An arginine on one strand of the target, the TRAM domain of ribosomal protein uS12 methylthiotransferase RimO from Rhodopseudomonas palustris, lay where both chains of an antibody Fv reached its surface. All structures and binding changes described here were computed, and none was confirmed by measurement.

Target sequence: KRKVGTRQQVIIDEAGPNGAKGRSKADAPQIDGHVYLSSRRPLRVGELVTAKIDRADAYDLHGTVAG

Starting Fv: VH: EVQLVESGGGLVQPGGSLRLSCAASGFTLSKGLTNWVRQAPGKGLEWVGEISATRFGSTTHYAESVKGRFTISRDDSKNSLYLQMNSLKTEDTAVYYCARLGGGRGSSGGPTYYKAPWGQGTTVTVSS VL: DIVMTQTPLSLSVTPGQPASISCKSSQSRVGFFASKFLNWVLQKPGQSPQRLIYEASNRDSGVPDRFSGSGSGTDFTLKISRVEAEDVGVYYCMQLFLLPTFGQGTKLEIK

Predicted complex (target, then binder):
């Protein structure tokens, strides 16, 4: 059960210097949407990060990379 | 045809309370993200808060200016959204809209739930 | 906090002439995906706001093709190729990543 306020492991699909788009690893076969992340550090495609999920819009999650 | 209709606005004294309603038709509120947005007289648009779809836990978020004073809820049986406003200040004077700001995946002429309707607004005046 | 800055704040245009409105975000963190969360909204006089453009460049249903949006990163533009009388109103950019934020608005008037 995906919920705002939780920490999720996110696999990075696309990355820029300050943000990324990924997929949540939790309950992975049934991912309904993407996770859009802000990050203070550059991320790499394929990296597995821990993110706090800050918000859900209609279909996708928004979060911030932890650590 | 999708539609949102606000009601419940009025005149209230500072420190008072007021509850706004937003009735939706043509789509199901609990399946998407719905927002409250306000506009003070002569000013621009200000996001007030939101409630997410049931599948995301119906979570709420608020602008810092209203946090702790305003509460958003949804009654799925009535397909209606509410804004409970407590400890009102003169700065809360505005027209209040319910709306879908973003939404839907894609623009390919899909079902009505991809639309971004705004209601007509309801006026709240906080004055002595 | 994210600030969305629009320029100009006011625009007076002769009918048939082009108009251009800039919207800049203070937050670079939304970088390469920022366009996914950037919308344009028009509020005509006496009316409720209505979405015109979503995801930076896609027109909503019923919006004339004289409206076009573009941009990425922190810089976005709305253009009207030939302004008509019905286009008067206040245009807002709006970003929807994390905390929804409106620009301050650009008032379009007919000269």
């Amino acid at each position: 059960k995906r919920k705002v306020g939780t920490r999720q492991q996110v696999i990075i699909d696309e990355a820029g210097p300050n943000g990324a788009k990924g997929r949540s690893k939790a309950d992975a076969p049934q991912i309904d949407g993407h996770v859009y992340l802000s990050s203070r550090r550059p991320l790499r495609v394929g990296e597995l990060v821990t993110a706090k999920i800050d918000r859900a819009d209609a279909y996708d999650l928004h979060g911030t990379v932890a650590g | 045809e999708v539609q949102l209709v606000e009601s419940g606005g009025g005149l209230v004294q500072p420190g008072g309370s007021l509850r706004l309603s937003c009735a939706a038709s043509g789509f199901t509120l609990s399946k998407g993200l719905t927002n409250w947005v306000r506009q003070a007289p002569g000013k621009g648009l200000e996001w007030v808060g939101e409630i997410s779809a049931t599948r995301f836990g119906s979570t709420t978020h608020y602008a810092e200016s209203v946090k702790g004073r305003f509460t958003i809820s949804r009654d799925d049986s009535k397909n209606s959204l509410y804004l409970q406003m407590n400890s009102l200040k003169t700065e809360d004077t505005a027209v209040y809209y319910c709306a879908r700001l973003g939404g839907g995946r894609g623009s390919s002429g899909g079902p009505t739930y991809y639309k971004a309707p705004w209601g007509q607004g309801t006026t709240v005046t906080v004055s002595s | 906090d994210i600030v969305m800055t629009q320029t100009p704040l006011s625009l007076s245009v002769t009918p048939g002439q082009p108009a251009s409105i800039s919207c800049k975000s203070s937050q670079s963190r939304v970088g390469f995906f920022a366009s996914k969360f950037l919308n344009w909204v028009l509020q005509k006089p006496g009316q409720s706001p209505q979405r015109l453009i979503y995801e930076a460049s896609n027109r909503d249903s019923g919006v004339p093709d004289r409206f076009s949006g573009s941009g990425s990163g922190t810089d976005f533009t709305l253009k009207i190729s030939r302004v008509e009388a019905e286009d008067v109103g206040v245009y807002y950019c709006m970003q929807l990543f994390l905390l929804p934020t409106f620009g301050q608005g650009t008032k379009l008037e007919i000269k």

Numbering is sequential along each chain and follows no antibody scheme. That arginine, target Arg55, formed a salt bridge with heavy-chain Glu50 and also met heavy-chain His61 and light-chain Leu96 and Pro100. The heavy chain covered the target loop from Asp57 to Asp60, while light-chain phenylalanines spread over target Tyr36, His62 and the stretch from Glu14 to Ala20. Each step was made from, and compared with, the best design so far, called the parent.

Once heavy-chain T59M and light-chain L98Y were made, the antibody was predicted to grip the target far more loosely than the parent did. Thr59, in CDR-H2, had rested on target Val4. Leu98, in CDR-L3, had lain against target Asp54 and His62, its backbone hydrogen-bonded to target Arg55 and His62. The variant could not be placed reliably on the target, and neither substitution could be blamed alone. Both were dropped.

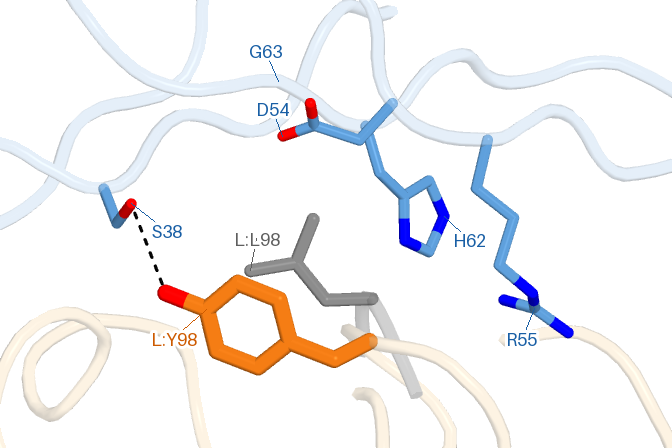
Light-chain L98Y is shown with the old side chain in gray, the new one in orange, and target Ser38, Asp54, Arg55, His62 and Gly63 in blue. Here and below, any dashes link polar atoms that lie close in one sampled model; the discussion ignores those that don't recur across predictions.

In the next step, light-chain G31P/K36W was predicted to strengthen binding. In CDR-L1, Gly31 had made no lasting contact, whereas proline settled against target Asn18 and Ser38. Lys36 had only grazed target Tyr36, whereas tryptophan lay against it. Light-chain Arg29 also gained a hydrogen bond to target Asn18. Proline may have stiffened the loop and tryptophan may have buried more aromatic surface, but their shares could not be separated. This variant became the parent.

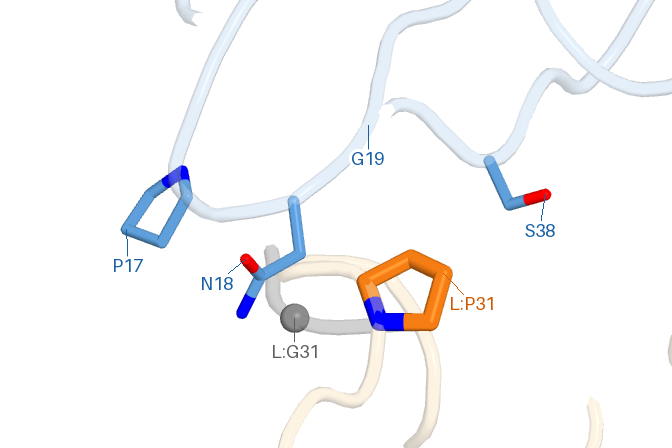
Light-chain G31P is shown with target Pro17, Asn18, Gly19 and Ser38.

With light-chain L98R swapped in, the antibody was modelled as binding much like the parent. Arginine kept the contacts with target Asp54 and His62, traded target Gly63 for Thr64, and added a salt bridge to Asp54. Exposed charges must shed water to pair up, which may explain the lack of net gain. The parent was kept.

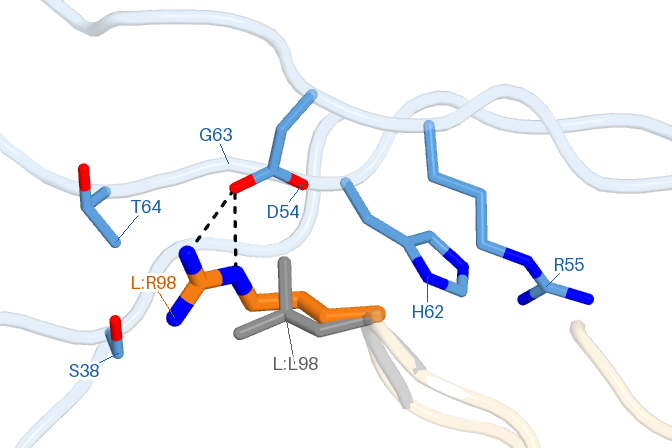
Light-chain L98R is shown with target Ser38, Asp54, Arg55, His62, Gly63 and Thr64.

The heavy-chain G57Q variant, built from the same parent, was predicted to be the stronger binder. This CDR-H2 glycine had merely brushed target Lys1, but glutamine reached far enough to lie along target Arg2. Heavy-chain Thr59 and His61 also regained their packing with target Val4 and Arg55, respectively. A long, neutral, polar side chain plausibly suited this basic segment by adding contact without repulsion. G57Q was carried forward.

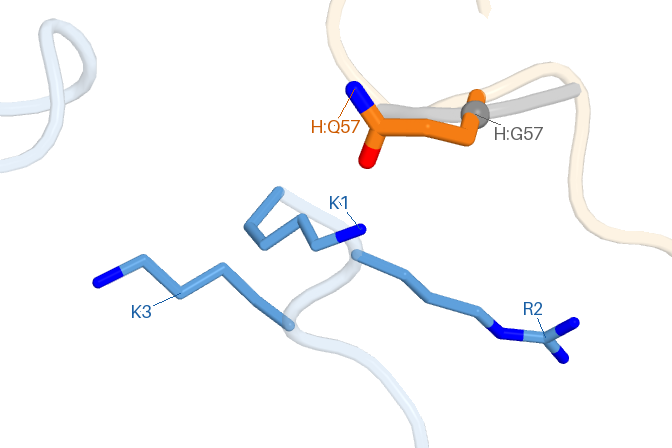
Heavy-chain G57Q is shown with target Lys1, Arg2 and Lys3.

Once heavy-chain T112V was made, the computed interaction stayed about as strong as in the parent. The CDR-H3 threonine had no regular partner, and the similarly sized valine only skimmed target Tyr59, so the position probably mattered little. Heavy-chain Arg55 and Arg105 picked up contacts without evident benefit. The substitution was not kept.

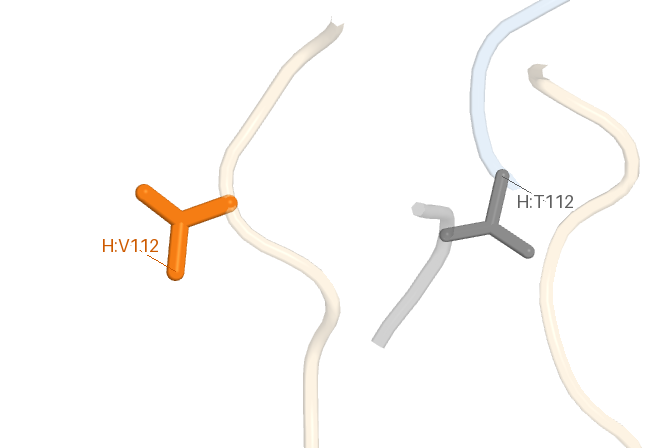
Heavy-chain T112V is shown with the old binder laid onto the new pose and no target residue near enough to draw.

Heavy-chain R55I was worth a look, because it was predicted to impair binding severely. This CDR-H2 arginine had donated a hydrogen bond to the backbone of target Tyr59. Isoleucine, whose side chain cannot do so, touched target Ile31 instead. Heavy-chain His61 also lost its hold on target Asp54 and Arg55, suggesting that the arginine helped seat the surrounding heavy chain. The parent stood.

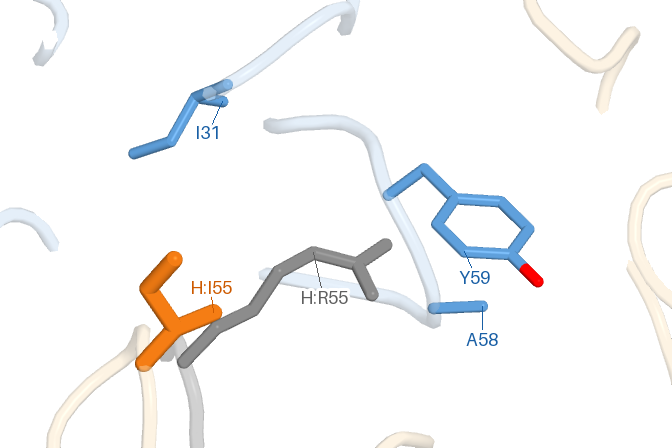
Heavy-chain R55I is shown with target Ile31, Ala58 and Tyr59.

Once heavy-chain R55F was made, the antibody was expected to hold the target far more loosely than the parent did. Phenylalanine likewise exchanged the bond to the target backbone for contact with target Ile31, and heavy-chain Gln57 came away from target Arg2. A larger hydrophobic surface apparently could not replace the polar anchor, and arginine stayed.

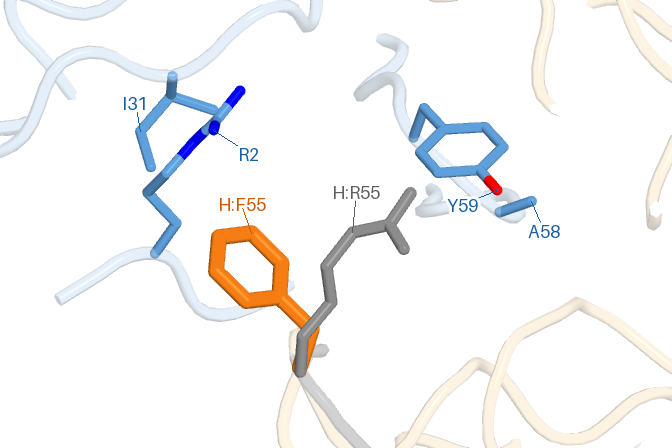
Heavy-chain R55F is shown with target Arg2, Ile31, Ala58 and Tyr59.

In the following step, light-chain F32K was predicted to weaken binding greatly. This CDR-L1 phenylalanine had covered target Glu14 through Pro17, plus Gly19 and Ala20, and shared a backbone hydrogen bond with Pro17. With lysine, no dependable binding arrangement emerged. A patch of mostly small residues probably suited a flat ring better than a flexible, charged chain, even with target Glu14 nearby. The substitution was discarded.

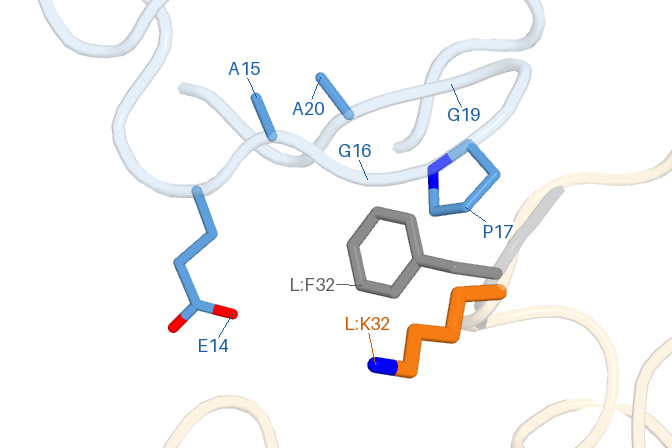
Light-chain F32K is shown with target Glu14, Ala15, Gly16, Pro17, Gly19 and Ala20.

With heavy-chain R105F swapped in, the antibody ended up a much weaker predicted binder. The backbone hydrogen bond from this CDR-H3 position to target Tyr36 survived, so the local contacts did not explain the loss. Elsewhere, heavy-chain Leu33 and Thr59 parted from target Ala58 and Val4. Arg105 had paired with target Asp60 in the starting design, so its charge may have mattered. It was retained.

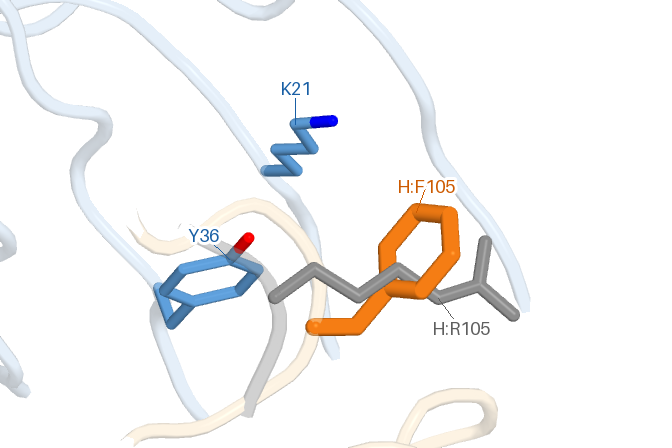
Heavy-chain R105F is shown with target Lys21 and Tyr36.

A variant combining heavy-chain G103P with light-chain L98R was built next, and was computed to be weaker than the parent. Position 103, in CDR-H3, scarcely reached target Asp57 before or after. Arg98 hydrogen-bonded to target Ser38 but formed no salt bridge, and its backbone bond moved from target His62 to Arg55. Light-chain Phe97 lost contact with target Tyr36 and Leu37, suggesting that the pair had shifted CDR-L3. The variant was set aside.

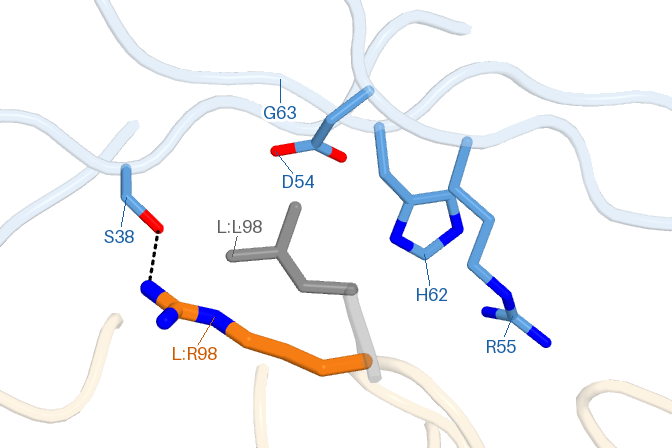
Light-chain L98R is shown with target Ser38, Asp54, Arg55, His62 and Gly63.

Once heavy-chain S107N was made, the predicted interaction was roughly preserved. The CDR-H3 serine had hydrogen-bonded to target Asp60, while asparagine made only glancing contact with target Tyr59. A new hydrogen bond from heavy-chain Thr112 to that tyrosine may have offset the loss. The parent remained unchanged.

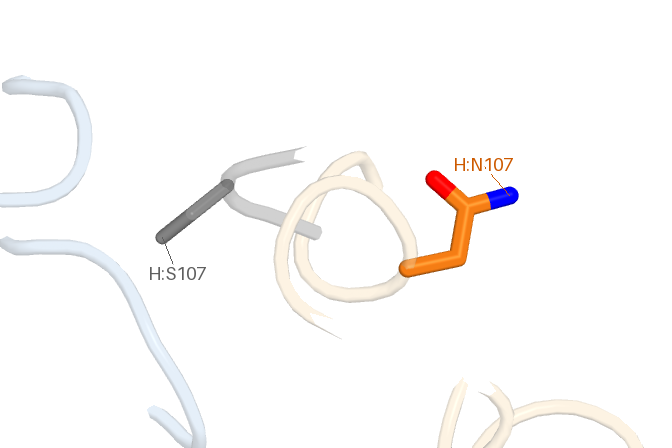
Heavy-chain S107N is shown with the old binder laid onto the new pose and no target residue near enough to draw.

Light-chain L98R alone, now in the parent carrying G57Q, merited another look, because it slightly improved predicted binding. Arginine kept the packing and backbone bond with target His62, while adding a salt bridge to target Asp54 and a hydrogen bond to target Ser38. Given its earlier neutral result, the benefit seemed marginal and perhaps dependent on context. The comparison also implicated heavy-chain G103P, alone or in combination, in the earlier pair's decline. L98R joined the parent.

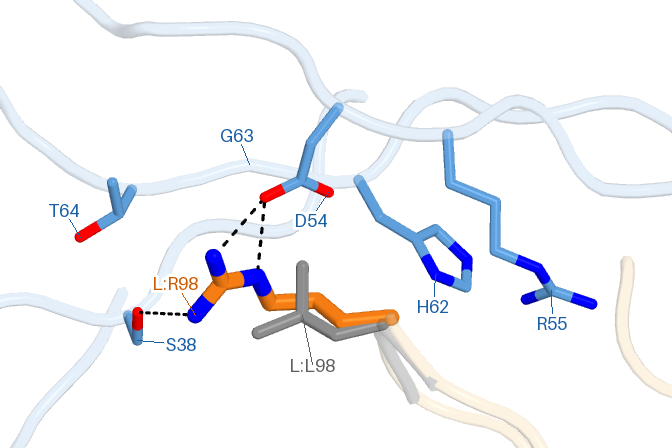
Light-chain L98R is shown with target Ser38, Asp54, Arg55, His62, Gly63 and Thr64.

Once heavy-chain R55Y/T59D was made, the modelled grip was looser than the parent's. Tyrosine hydrogen-bonded to target Arg2 and Asp27 and touched Ile31 and Tyr59, but lacked arginine's bond to the target backbone, made at Ala58 in this parent. Aspartate gave up threonine's packing with target Val4, bonding to its backbone instead and leaning on target Lys3. Heavy-chain Gln57 lost target Arg2. The new contacts apparently did not repay the losses, although neither substitution was tested alone. Both were dropped.

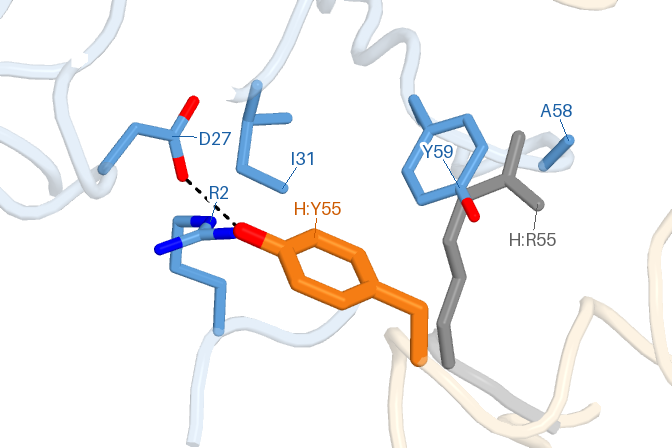
Heavy-chain R55Y is shown with target Arg2, Asp27, Ile31, Ala58 and Tyr59.

In the next step, heavy-chain L33D was predicted to weaken binding sharply. The CDR-H1 leucine had nestled against target Asp57 and Ala58, and the variant gave no trustworthy model of the complex. Aspartate probably removed useful nonpolar surface while setting a negative charge beside target Asp57. Leucine stayed.

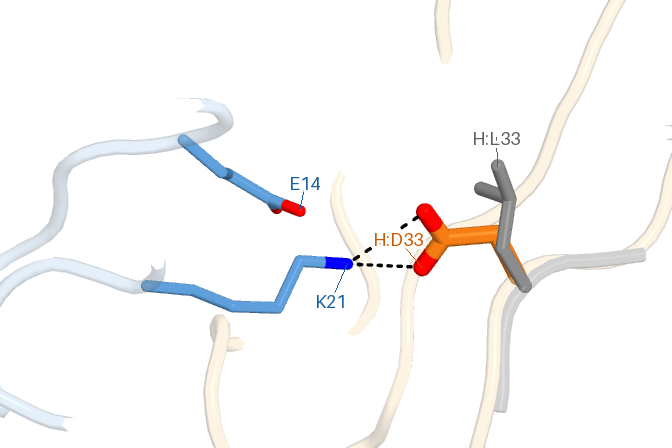
Heavy-chain L33D is shown with target Glu14 and Lys21, the old binder laid onto the new pose.

The best design overall carried heavy-chain G57Q and light-chain G31P/K36W/L98R. It was predicted to bind far better than the starting Fv, and its interface was modelled with confidence.

Final Fv: VH: EVQLVESGGGLVQPGGSLRLSCAASGFTLSKGLTNWVRQAPGKGLEWVGEISATRFQSTTHYAESVKGRFTISRDDSKNSLYLQMNSLKTEDTAVYYCARLGGGRGSSGGPTYYKAPWGQGTTVTVSS VL: DIVMTQTPLSLSVTPGQPASISCKSSQSRVPFFASWFLNWVLQKPGQSPQRLIYEASNRDSGVPDRFSGSGSGTDFTLKISRVEAEDVGVYYCMQLFRLPTFGQGTKLEIK

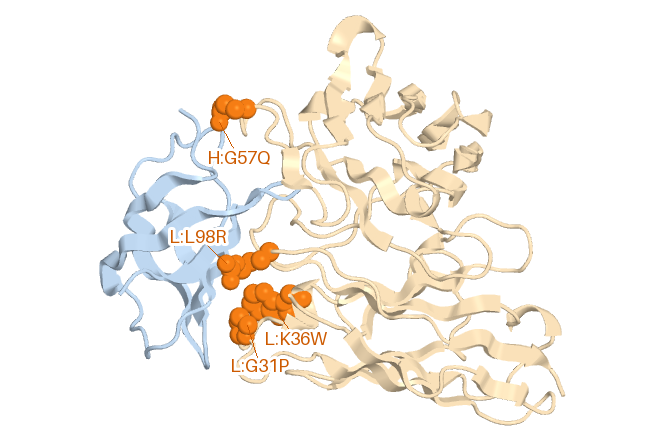
The whole final complex is shown with the target in pale blue, the binder in pale orange, and the side chains that differ from the start as orange spheres.

For this target, the predictions favored keeping the core contacts and adding to positions that had hardly been engaged. On the heavy chain, they favored nonpolar Leu33 against target Asp57 and Ala58, Arg55 bonding to that loop's backbone, and Arg105 near target Asp60. On the light chain, they favored aromatic Phe32 over the patch around target Gly16. Heavy-chain Glu50 and Phe56 and light-chain Phe33, Phe37 and Phe97 also lined the interface, but were never varied.

Predicted gains came with glutamine at heavy-chain 57 beside target Arg2, and with proline and tryptophan together at light-chain 31 and 36, against target Asn18, Ser38 and Tyr36. Arginine at light-chain 98, facing target Asp54, added at most a little. The predictions argued against charge in place of heavy-chain Leu33 or light-chain Phe32, hydrophobic replacements for heavy-chain Arg55 or Arg105, and, less certainly, proline at heavy-chain 103.